# Designing a minibinder against DJ-1 homolog A

The target is the PfpI endopeptidase domain of Arabidopsis thaliana protein DJ-1 homolog A.

Target sequence: KTVLIPIAHGTEPLEAVAMITVLRRGGADVTVASVETQVGVDACHGIKMVADTLLSDITDSVFDLIVLPGGLPGGETLKNCKSLENMVKKQDSDGRLNAAICCAPALALGTWGLLEGKKATGYPVFMEKLAATCATAVESRVQIDGRIVTSRGPGTTIEFSITLIEQLF

Starting binder sequence: GTITLRLEVDSEEAAYNFSREFAELTYDQFGDDPNVTLTVSLEQDENGNYRLTITDDYADGDYDTIIIDLVR

Computed backbone of the complex, before any changes:
């Protein structure tokens, strides 16, 4: 089972590292892709990450799951990345799994119109924005609705990742 | 099995803070689970780099380990 985790400058490293390590331990083939022009990414809090590849090099690749970490400005950069938006919209139209945590449910999935008719959750500060884009914004730690999985933030990231393993396998 | 990830850090403080927060997250998830024995260690080498090791030991004798190296 293959997973894409896009990262950007200002990605929340706690969320990204937890997702990467838990999913890989669960047997997923995880590709970490930078949406920047280089694989080196300045995540939050003085942590630097090195992606496996550039997103621009794999825009034609197909994954069983695409999962979006949060962070600011990382979440805004993911939202504004047109190639990522196109990949996630194709993922949705093909009935494959999309997931997002923290600010990314509201900023990315919601903005892209992928939460219409869905229950979703996200980071508390973004709940009003999320509610404007989905059928029901809920305060679940992890929310599954069809092929969409959302979660709240750093404090729920390990539970979120375990849930993604269960959905993949 | 064992998963290893290497992160570059700006400072010893960044390495320590990340390691503590990740460990706390892990304890919050598994610390009360009677079917899992969680072992967490944080070791610093002679160069000021940190290694965070998290091992989940399951009742059936299986185990999983995550190693995060935080290097300057």
């Amino acid at each position: 089972k293959t997973v894409l985790i896009p990262i950007a400058h200002g990605t929340e490293p706690l969320e990204a590292v937890a997702m990467i390590t838990v999913l890989r331990r669960g047997g997923a083939d995880v590709t970490v892709a930078s949406v920047e022009t280089q694989v080196g990414v300045d995540a939050c809090h003085g942590i630097k990450m090195v992606a496996d590849t550039l997103l621009s090099d794999i825009t034609d690749s197909v994954f069983d799951l695409i999962v979006l970490p949060g962070g600011l400005p990382g979440g805004e950069t993911l939202k504004n990345c047109k190639s990522l938006e196109n990949m996630v919209k194709k993922q949705d139209s093909d009935g494959r799994l999309n997931a997002a945590i923290c600010c990314a449910p509201a900023l990315a999935l919601g903005t892209w119109g992928l939460l219409e008719g869905k229950k979703a959750t996200g980071y508390p500060v973004f709940m009003e924005k999320l509610a404007a884009t989905c059928a029901t914004a809920v305060e679940s730690r992890v929310q599954i609705d069809g092929r969409i999985v959302t979660s709240r933030g750093p404090g729920t990231t390990i539970e979120f990742s375990i849930t993604l393993i269960e959905q993949l396998f | 099995g064992t998963i290893t990830l290497r992160l570059e850090v700006d400072s010893e403080e960044a390495a320590y803070n990340f390691s503590r927060e990740f460990a706390e997250l892990t304890y919050d998830q598994f610390g009360d689970d009677p079917n899992v024995t969680l072992t967490v260690s944080l070791e610093q080498d002679e160069n000021g780099n940190y290694r965070l090791t998290i091992t989940d030991d399951y009742a059936d004798g299986d185990y999983d380990t995550i190693i995060i190296d935080l290097v300057r």

None of these binders has been made or tested; all structures and binding effects are predictions.

## Round 1: Ile3 to Asp

Were the binder to change Ile3 to Asp, the predicted result would be a slight loss of binding. In the binder's first strand, Ile3 lies against target Thr21, Arg24 and Arg25, whereas Asp only grazes Arg24. Its negative charge apparently cannot make up for the lost packing, and the starting sequence remains the working design.

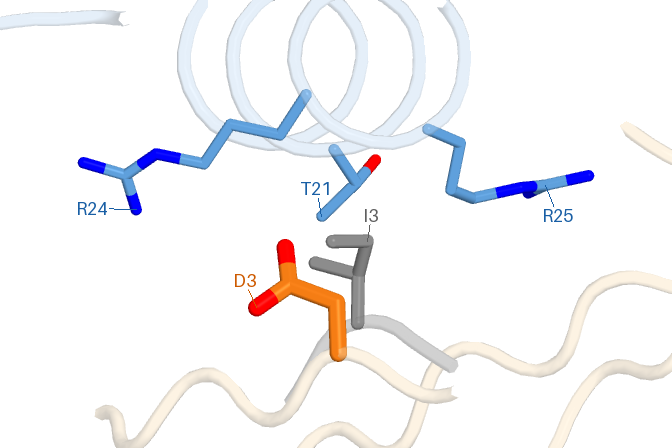
Ile3 to Asp beside target Thr21, Arg24 and Arg25, with the old side chain gray, the new one orange and target residues blue. Dashes in these pictures mark polar contacts in a single prediction; the text follows the consensus of the predictions, so the two can differ.

## Round 2: Asp64 to Glu

The Asp64 to Glu variant's predicted affinity stays about level with the working design. This fourth-strand position already touches target Arg25, and the longer Glu adds a salt bridge to it. The ion pair brings no evident benefit, so Asp stays.

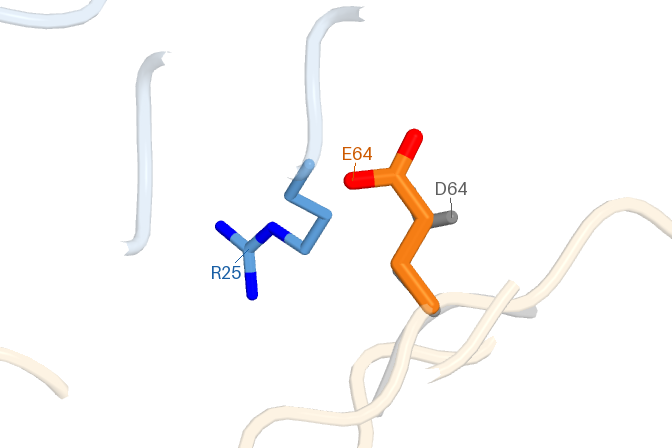
Asp64 to Glu beside target Arg25.

## Round 3: Asp10 to Leu

With Asp10 to Leu, the modelled complex seems just as tightly bound. This loop residue keeps its backbone hydrogen bond to target Gly46 but loses its salt bridge to target Lys48. Binder Glu8 picks up that lysine, perhaps compensating. The mutation is not kept.

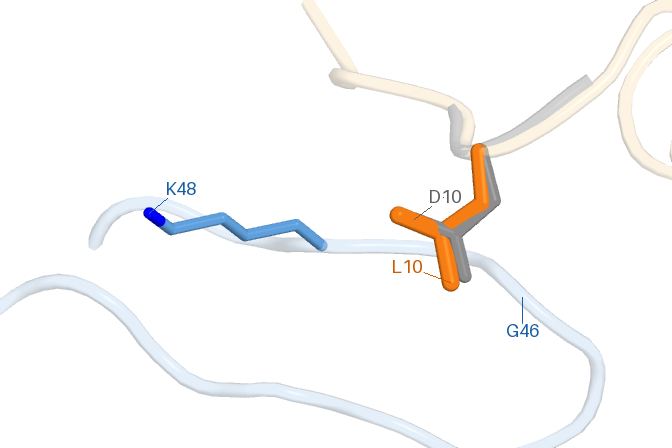
Asp10 to Leu beside target Gly46 and Lys48.

## Round 4: Gln29 to Tyr

In predicted binding, the Gln29 to Tyr variant slightly outperforms the working design. From the binder's first helix, Gln meets target Ile158 and Glu159, and Tyr also reaches Ile162. The ring plausibly covers this hydrophobic patch better. Tyr29 joins the working design.

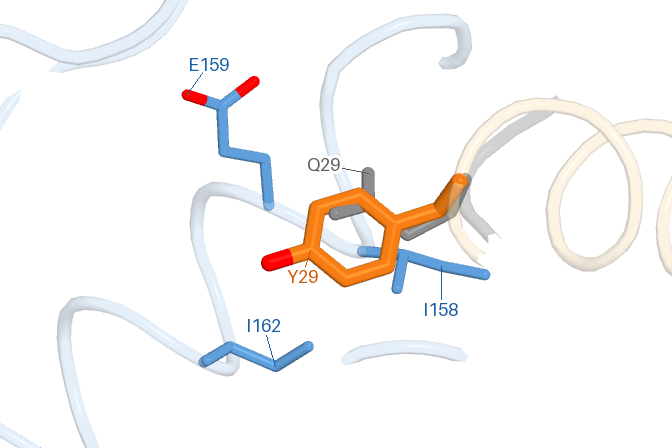
Gln29 to Tyr beside target Ile158, Glu159 and Ile162.

## Round 5: Leu7 to Phe

The prediction for Leu7 to Phe is a large loss in affinity. Leu7, in the first strand, nestles against target Val17 and Ile47. Phe keeps both and adds target Met49, but binder Leu5 loses contact with Val17. The ring may be too bulky here, disturbing its neighbor. Leu stays.

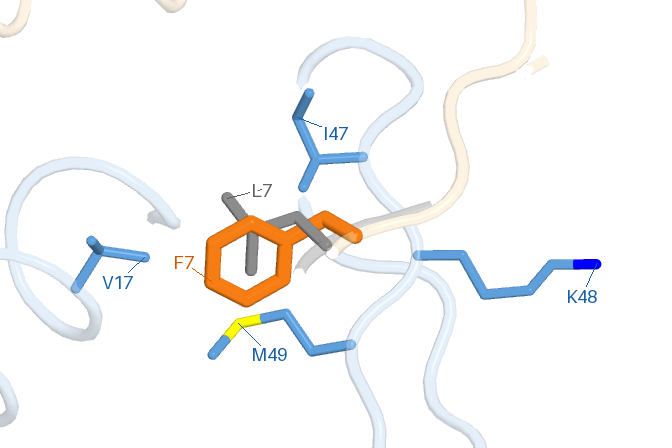
Leu7 to Phe beside target Val17, Ile47, Lys48 and Met49.

## Round 6: Phe18 to Leu

Changing Phe18 to Leu would be expected to cause a large loss of binding. From the helix, Phe18 spans target Pro13, Leu14, Val17 and Ile47. The variant cannot be placed reliably on the target, so its contacts are unknown. The ring is probably an anchor that the smaller Leu cannot replace, and it is retained.

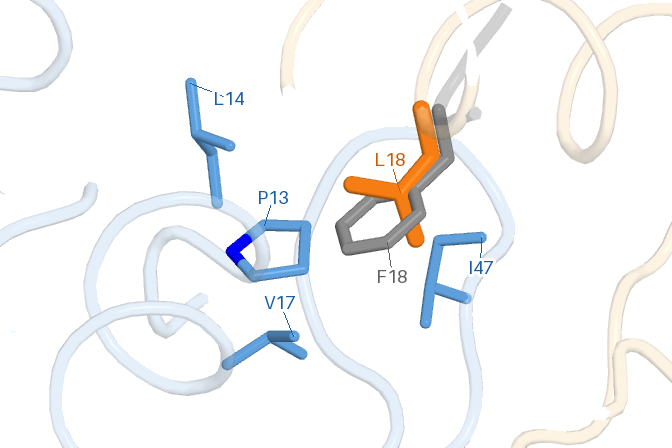
Phe18 to Leu with target Pro13, Leu14, Val17 and Ile47.

## Round 7: Ile3 to Glu

The Ile3 to Glu variant's computed affinity roughly matches that of the working design. Like Asp, Glu gives up target Thr21, but it stays against Arg24 and Arg25. Its extra length may explain why it is better tolerated. Without a gain, Ile stays.

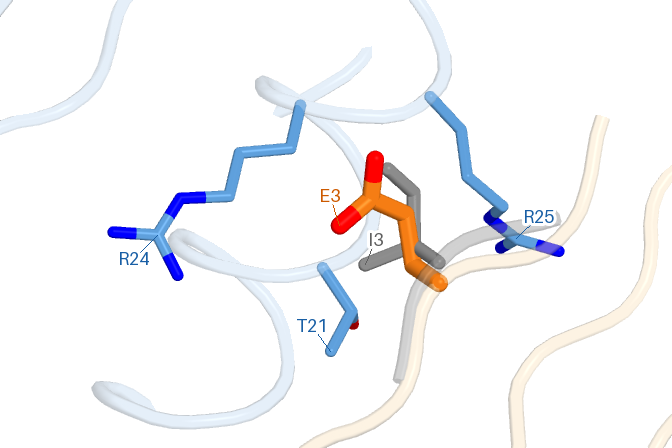
Ile3 to Glu beside target Thr21, Arg24 and Arg25.

## Round 8: Asp10 to His, Leu25 to Thr, Tyr29 to Arg

With Asp10 to His, Leu25 to Thr and Tyr29 to Arg, the modelled complex seems far more loosely bound. His10 and Arg29 keep their predecessors' partners. In the helix, Thr25 trades target Leu14 and Pro154 for Ile158, and binder Phe22 also lets go of Leu14. Poorer hydrophobic cover could be responsible, though no mutation is isolated. All three are dropped.

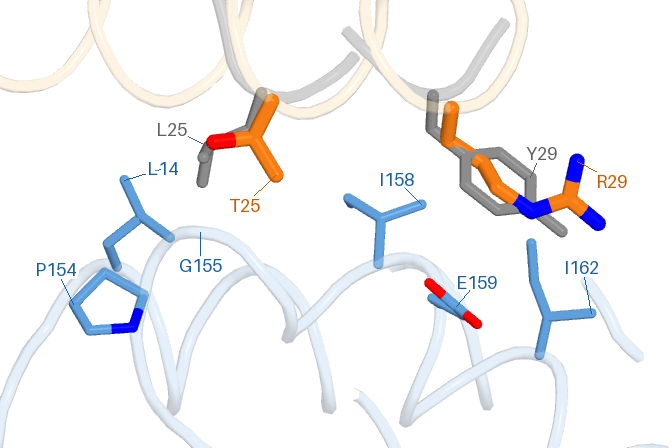
Leu25 to Thr and Tyr29 to Arg beside target Leu14, Pro154, Gly155, Ile158, Glu159 and Ile162.

## Round 9: Ala14 to Thr

The Ala14 to Thr variant's predicted binding parallels that of the working design. Ala14, in the helix, rests on target Gly46, and Thr extends to Ile47 as well. There seems to be room for a larger side chain but little reward, so Ala remains.

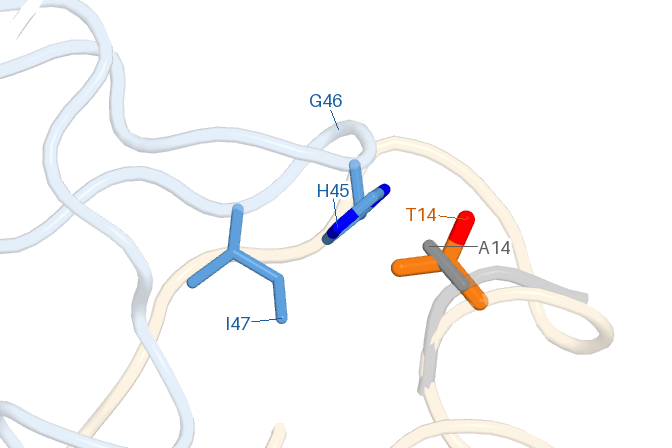
Ala14 to Thr beside target His45, Gly46 and Ile47.

## Round 10: Asp10 to Asn, Glu21 to Tyr

For Asp10 to Asn with Glu21 to Tyr, the prediction is no real difference in affinity. Asn10 preserves the backbone hydrogen bond to target Gly46, as Leu and His do. In the helix, Tyr21 leans on target Leu14 just as Glu does and finds no new partner. Neither is adopted.

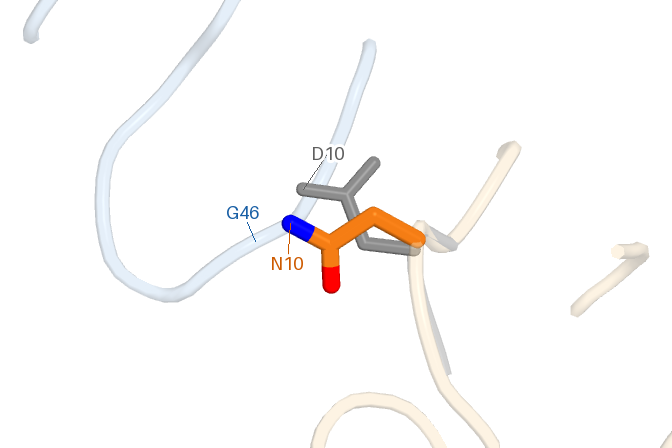
Asp10 to Asn beside target Gly46.

## Round 11: Ile3 to Trp, Phe22 to Tyr, Ile66 to Thr

Were the binder to take on Ile3 to Trp, Phe22 to Tyr and Ile66 to Thr, predicted binding would weaken. Tyr22 in the helix adds a hydrogen bond to target Thr21, and Thr66 in the fourth strand swaps packing against target Arg25 for a hydrogen bond. Meanwhile, binder positions 3 and 5 lose Thr21. The polar bonds may not repay the lost packing, but the effects cannot be separated. The set is discarded.

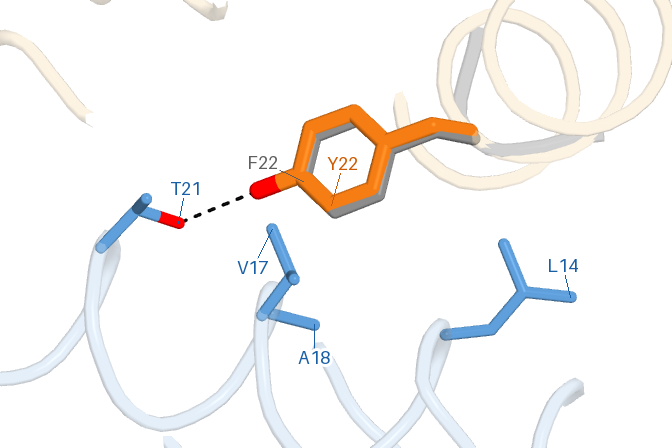
Phe22 to Tyr beside target Leu14, Val17, Ala18 and Thr21.

## Round 12: Glu21 to Gln, Thr26 to Val, Tyr50 to Phe

With Glu21 to Gln, Thr26 to Val and Tyr50 to Phe, computed affinity rises above that of the working design. The contacts do not explain why. Before and after, position 21 meets target Leu14, helix position 26 only brushes target Ile158, and third-strand position 50 has no lasting target contact. Each mutation removes a charge or hydroxyl, which might suit nonpolar surroundings. All three are carried forward.

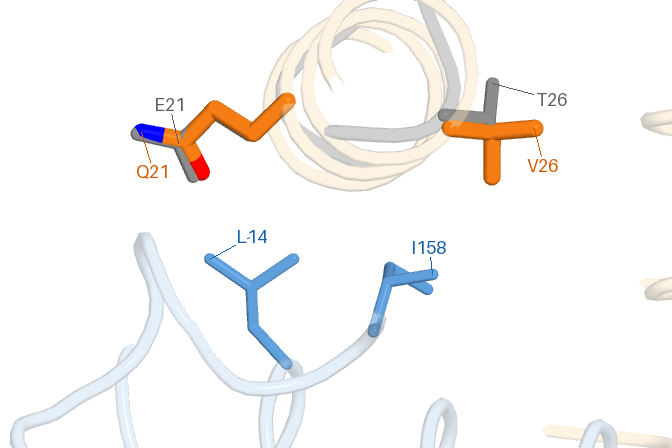
Glu21 to Gln and Thr26 to Val beside target Leu14 and Ile158.

## Round 13: Val9 to Ala, Asp56 to Leu

With Val9 to Ala and Asp56 to Leu, the modelled complex seems more tightly bound. First-strand position 9 still just skims target Gly46 and Ile47, while binder Leu7 now reaches target Met49. In the third strand, Leu56 gives up the salt bridge to target Arg25, which pairs with binder Asp64 instead and leaves binder Ile66. The benefit may come indirectly, from neighbors resettling. Both mutations are kept, with neither credited alone.

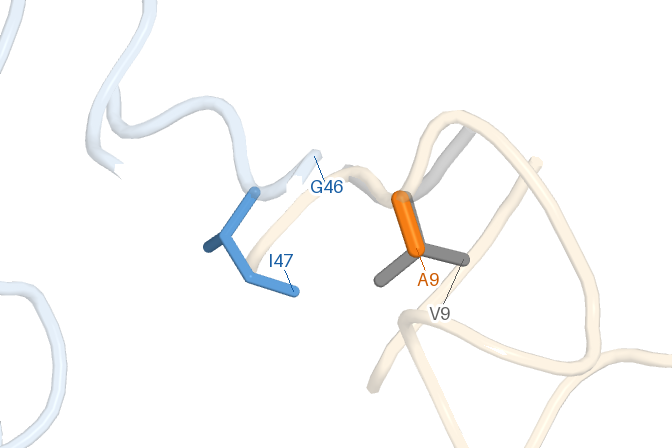
Val9 to Ala beside target Gly46 and Ile47.

## Round 14: Phe22 to Leu, Asp64 to Trp

The variant combining Phe22 to Leu and Asp64 to Trp underperforms the working design in predicted binding. Phe22 sits against target Leu14, Val17 and Ala18, which Leu hardly reaches. Trp64 still touches target Arg25, but the salt bridge passes to binder Asp62. Losing the Phe ring is a plausible cause, although Trp may contribute. Neither mutation is kept.

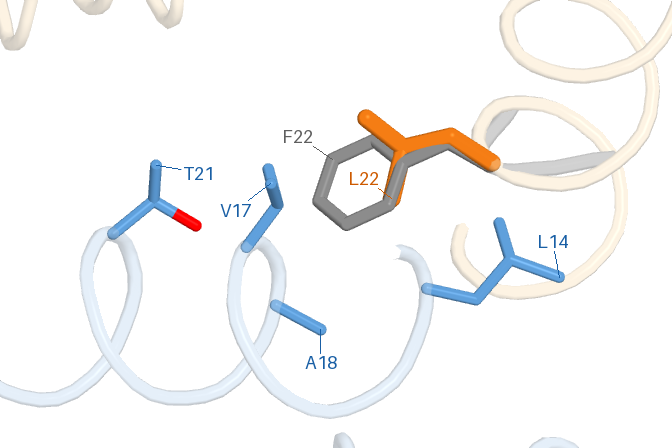
Phe22 to Leu beside target Leu14, Val17, Ala18 and Thr21.

## Round 15: Ile3 to Val, Gln21 to Gly

The expectation for Ile3 to Val with Gln21 to Gly is essentially unchanged affinity. Val keeps Ile's contacts with target Thr21, Arg24 and Arg25. Gly21 largely gives up target Leu14, suggesting that this particular contact matters little. The working design stands.

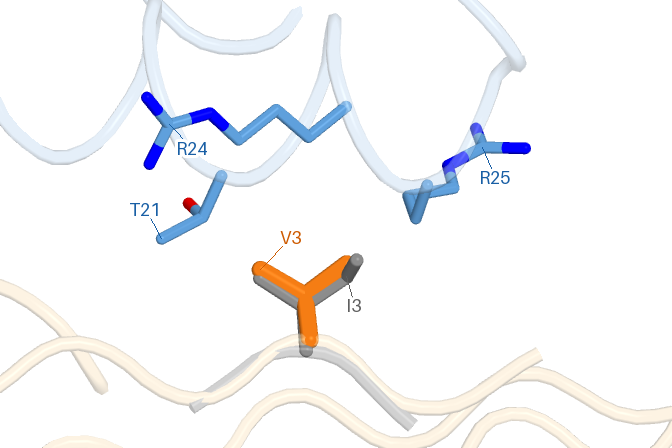
Ile3 to Val beside target Thr21, Arg24 and Arg25.

## Round 16: Phe30 to Trp

Were the binder to change Phe30 to Trp, the predicted result would be a slight improvement in binding. In the working design, this helix residue only grazes target Ile158 and Ile162. Trp settles against Ile158, probably because its larger ring closes the gap, and it is kept.

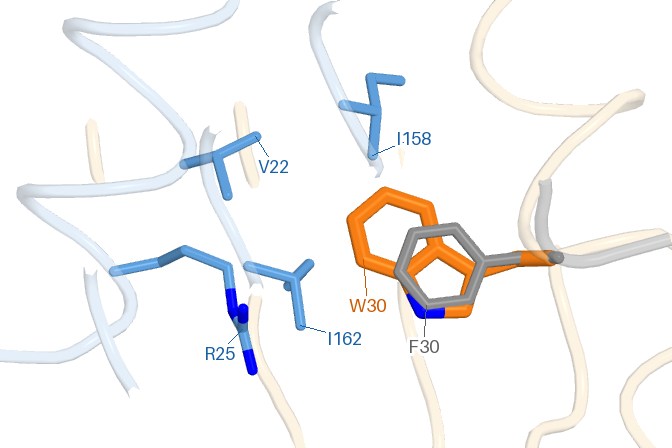
Phe30 to Trp beside target Val22, Arg25, Ile158 and Ile162.

## The resulting design

The best design carries Val9 to Ala, Glu21 to Gln, Thr26 to Val, Gln29 to Tyr, Phe30 to Trp, Tyr50 to Phe and Asp56 to Leu. It is predicted to bind far better than the starting design, and its interface is modelled with confidence.

Final binder sequence: GTITLRLEADSEEAAYNFSRQFAELVYDYWGDDPNVTLTVSLEQDENGNFRLTITLDYADGDYDTIIIDLVR

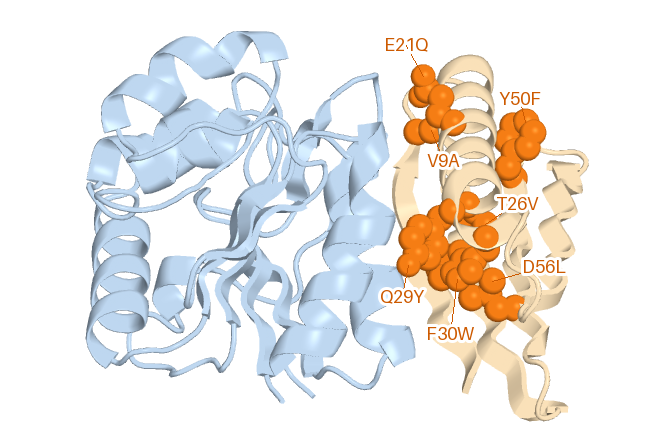
The final complex, with the target pale blue, the binder pale orange and side chains that differ from the start as orange spheres.

## What this target wants from a binder

The predictions favor closely fitted hydrophobic cover of target Leu14, Val17 and Ile47, supplied by binder Phe18 and Leu7. Combined mutations also suggest keeping Phe22 and Leu25. Near target Ile158 and Ile162, binder Tyr29 and Trp30 each help slightly.

Binder positions 8 and 10 hold target Lys48 and Gly46 through backbone hydrogen bonds, and positions 10 and 21 tolerate varied side chains. Position 3 accepts Ile, Val or Glu against target Arg24 and Arg25. An acidic partner for Arg25 persists, but adding another brings no predicted gain.

The predictions argue against shrinking binder Phe18 to Leu, enlarging Leu7 to Phe, placing Asp at position 3 and, more tentatively, trading nonpolar packing for hydrogen bonds.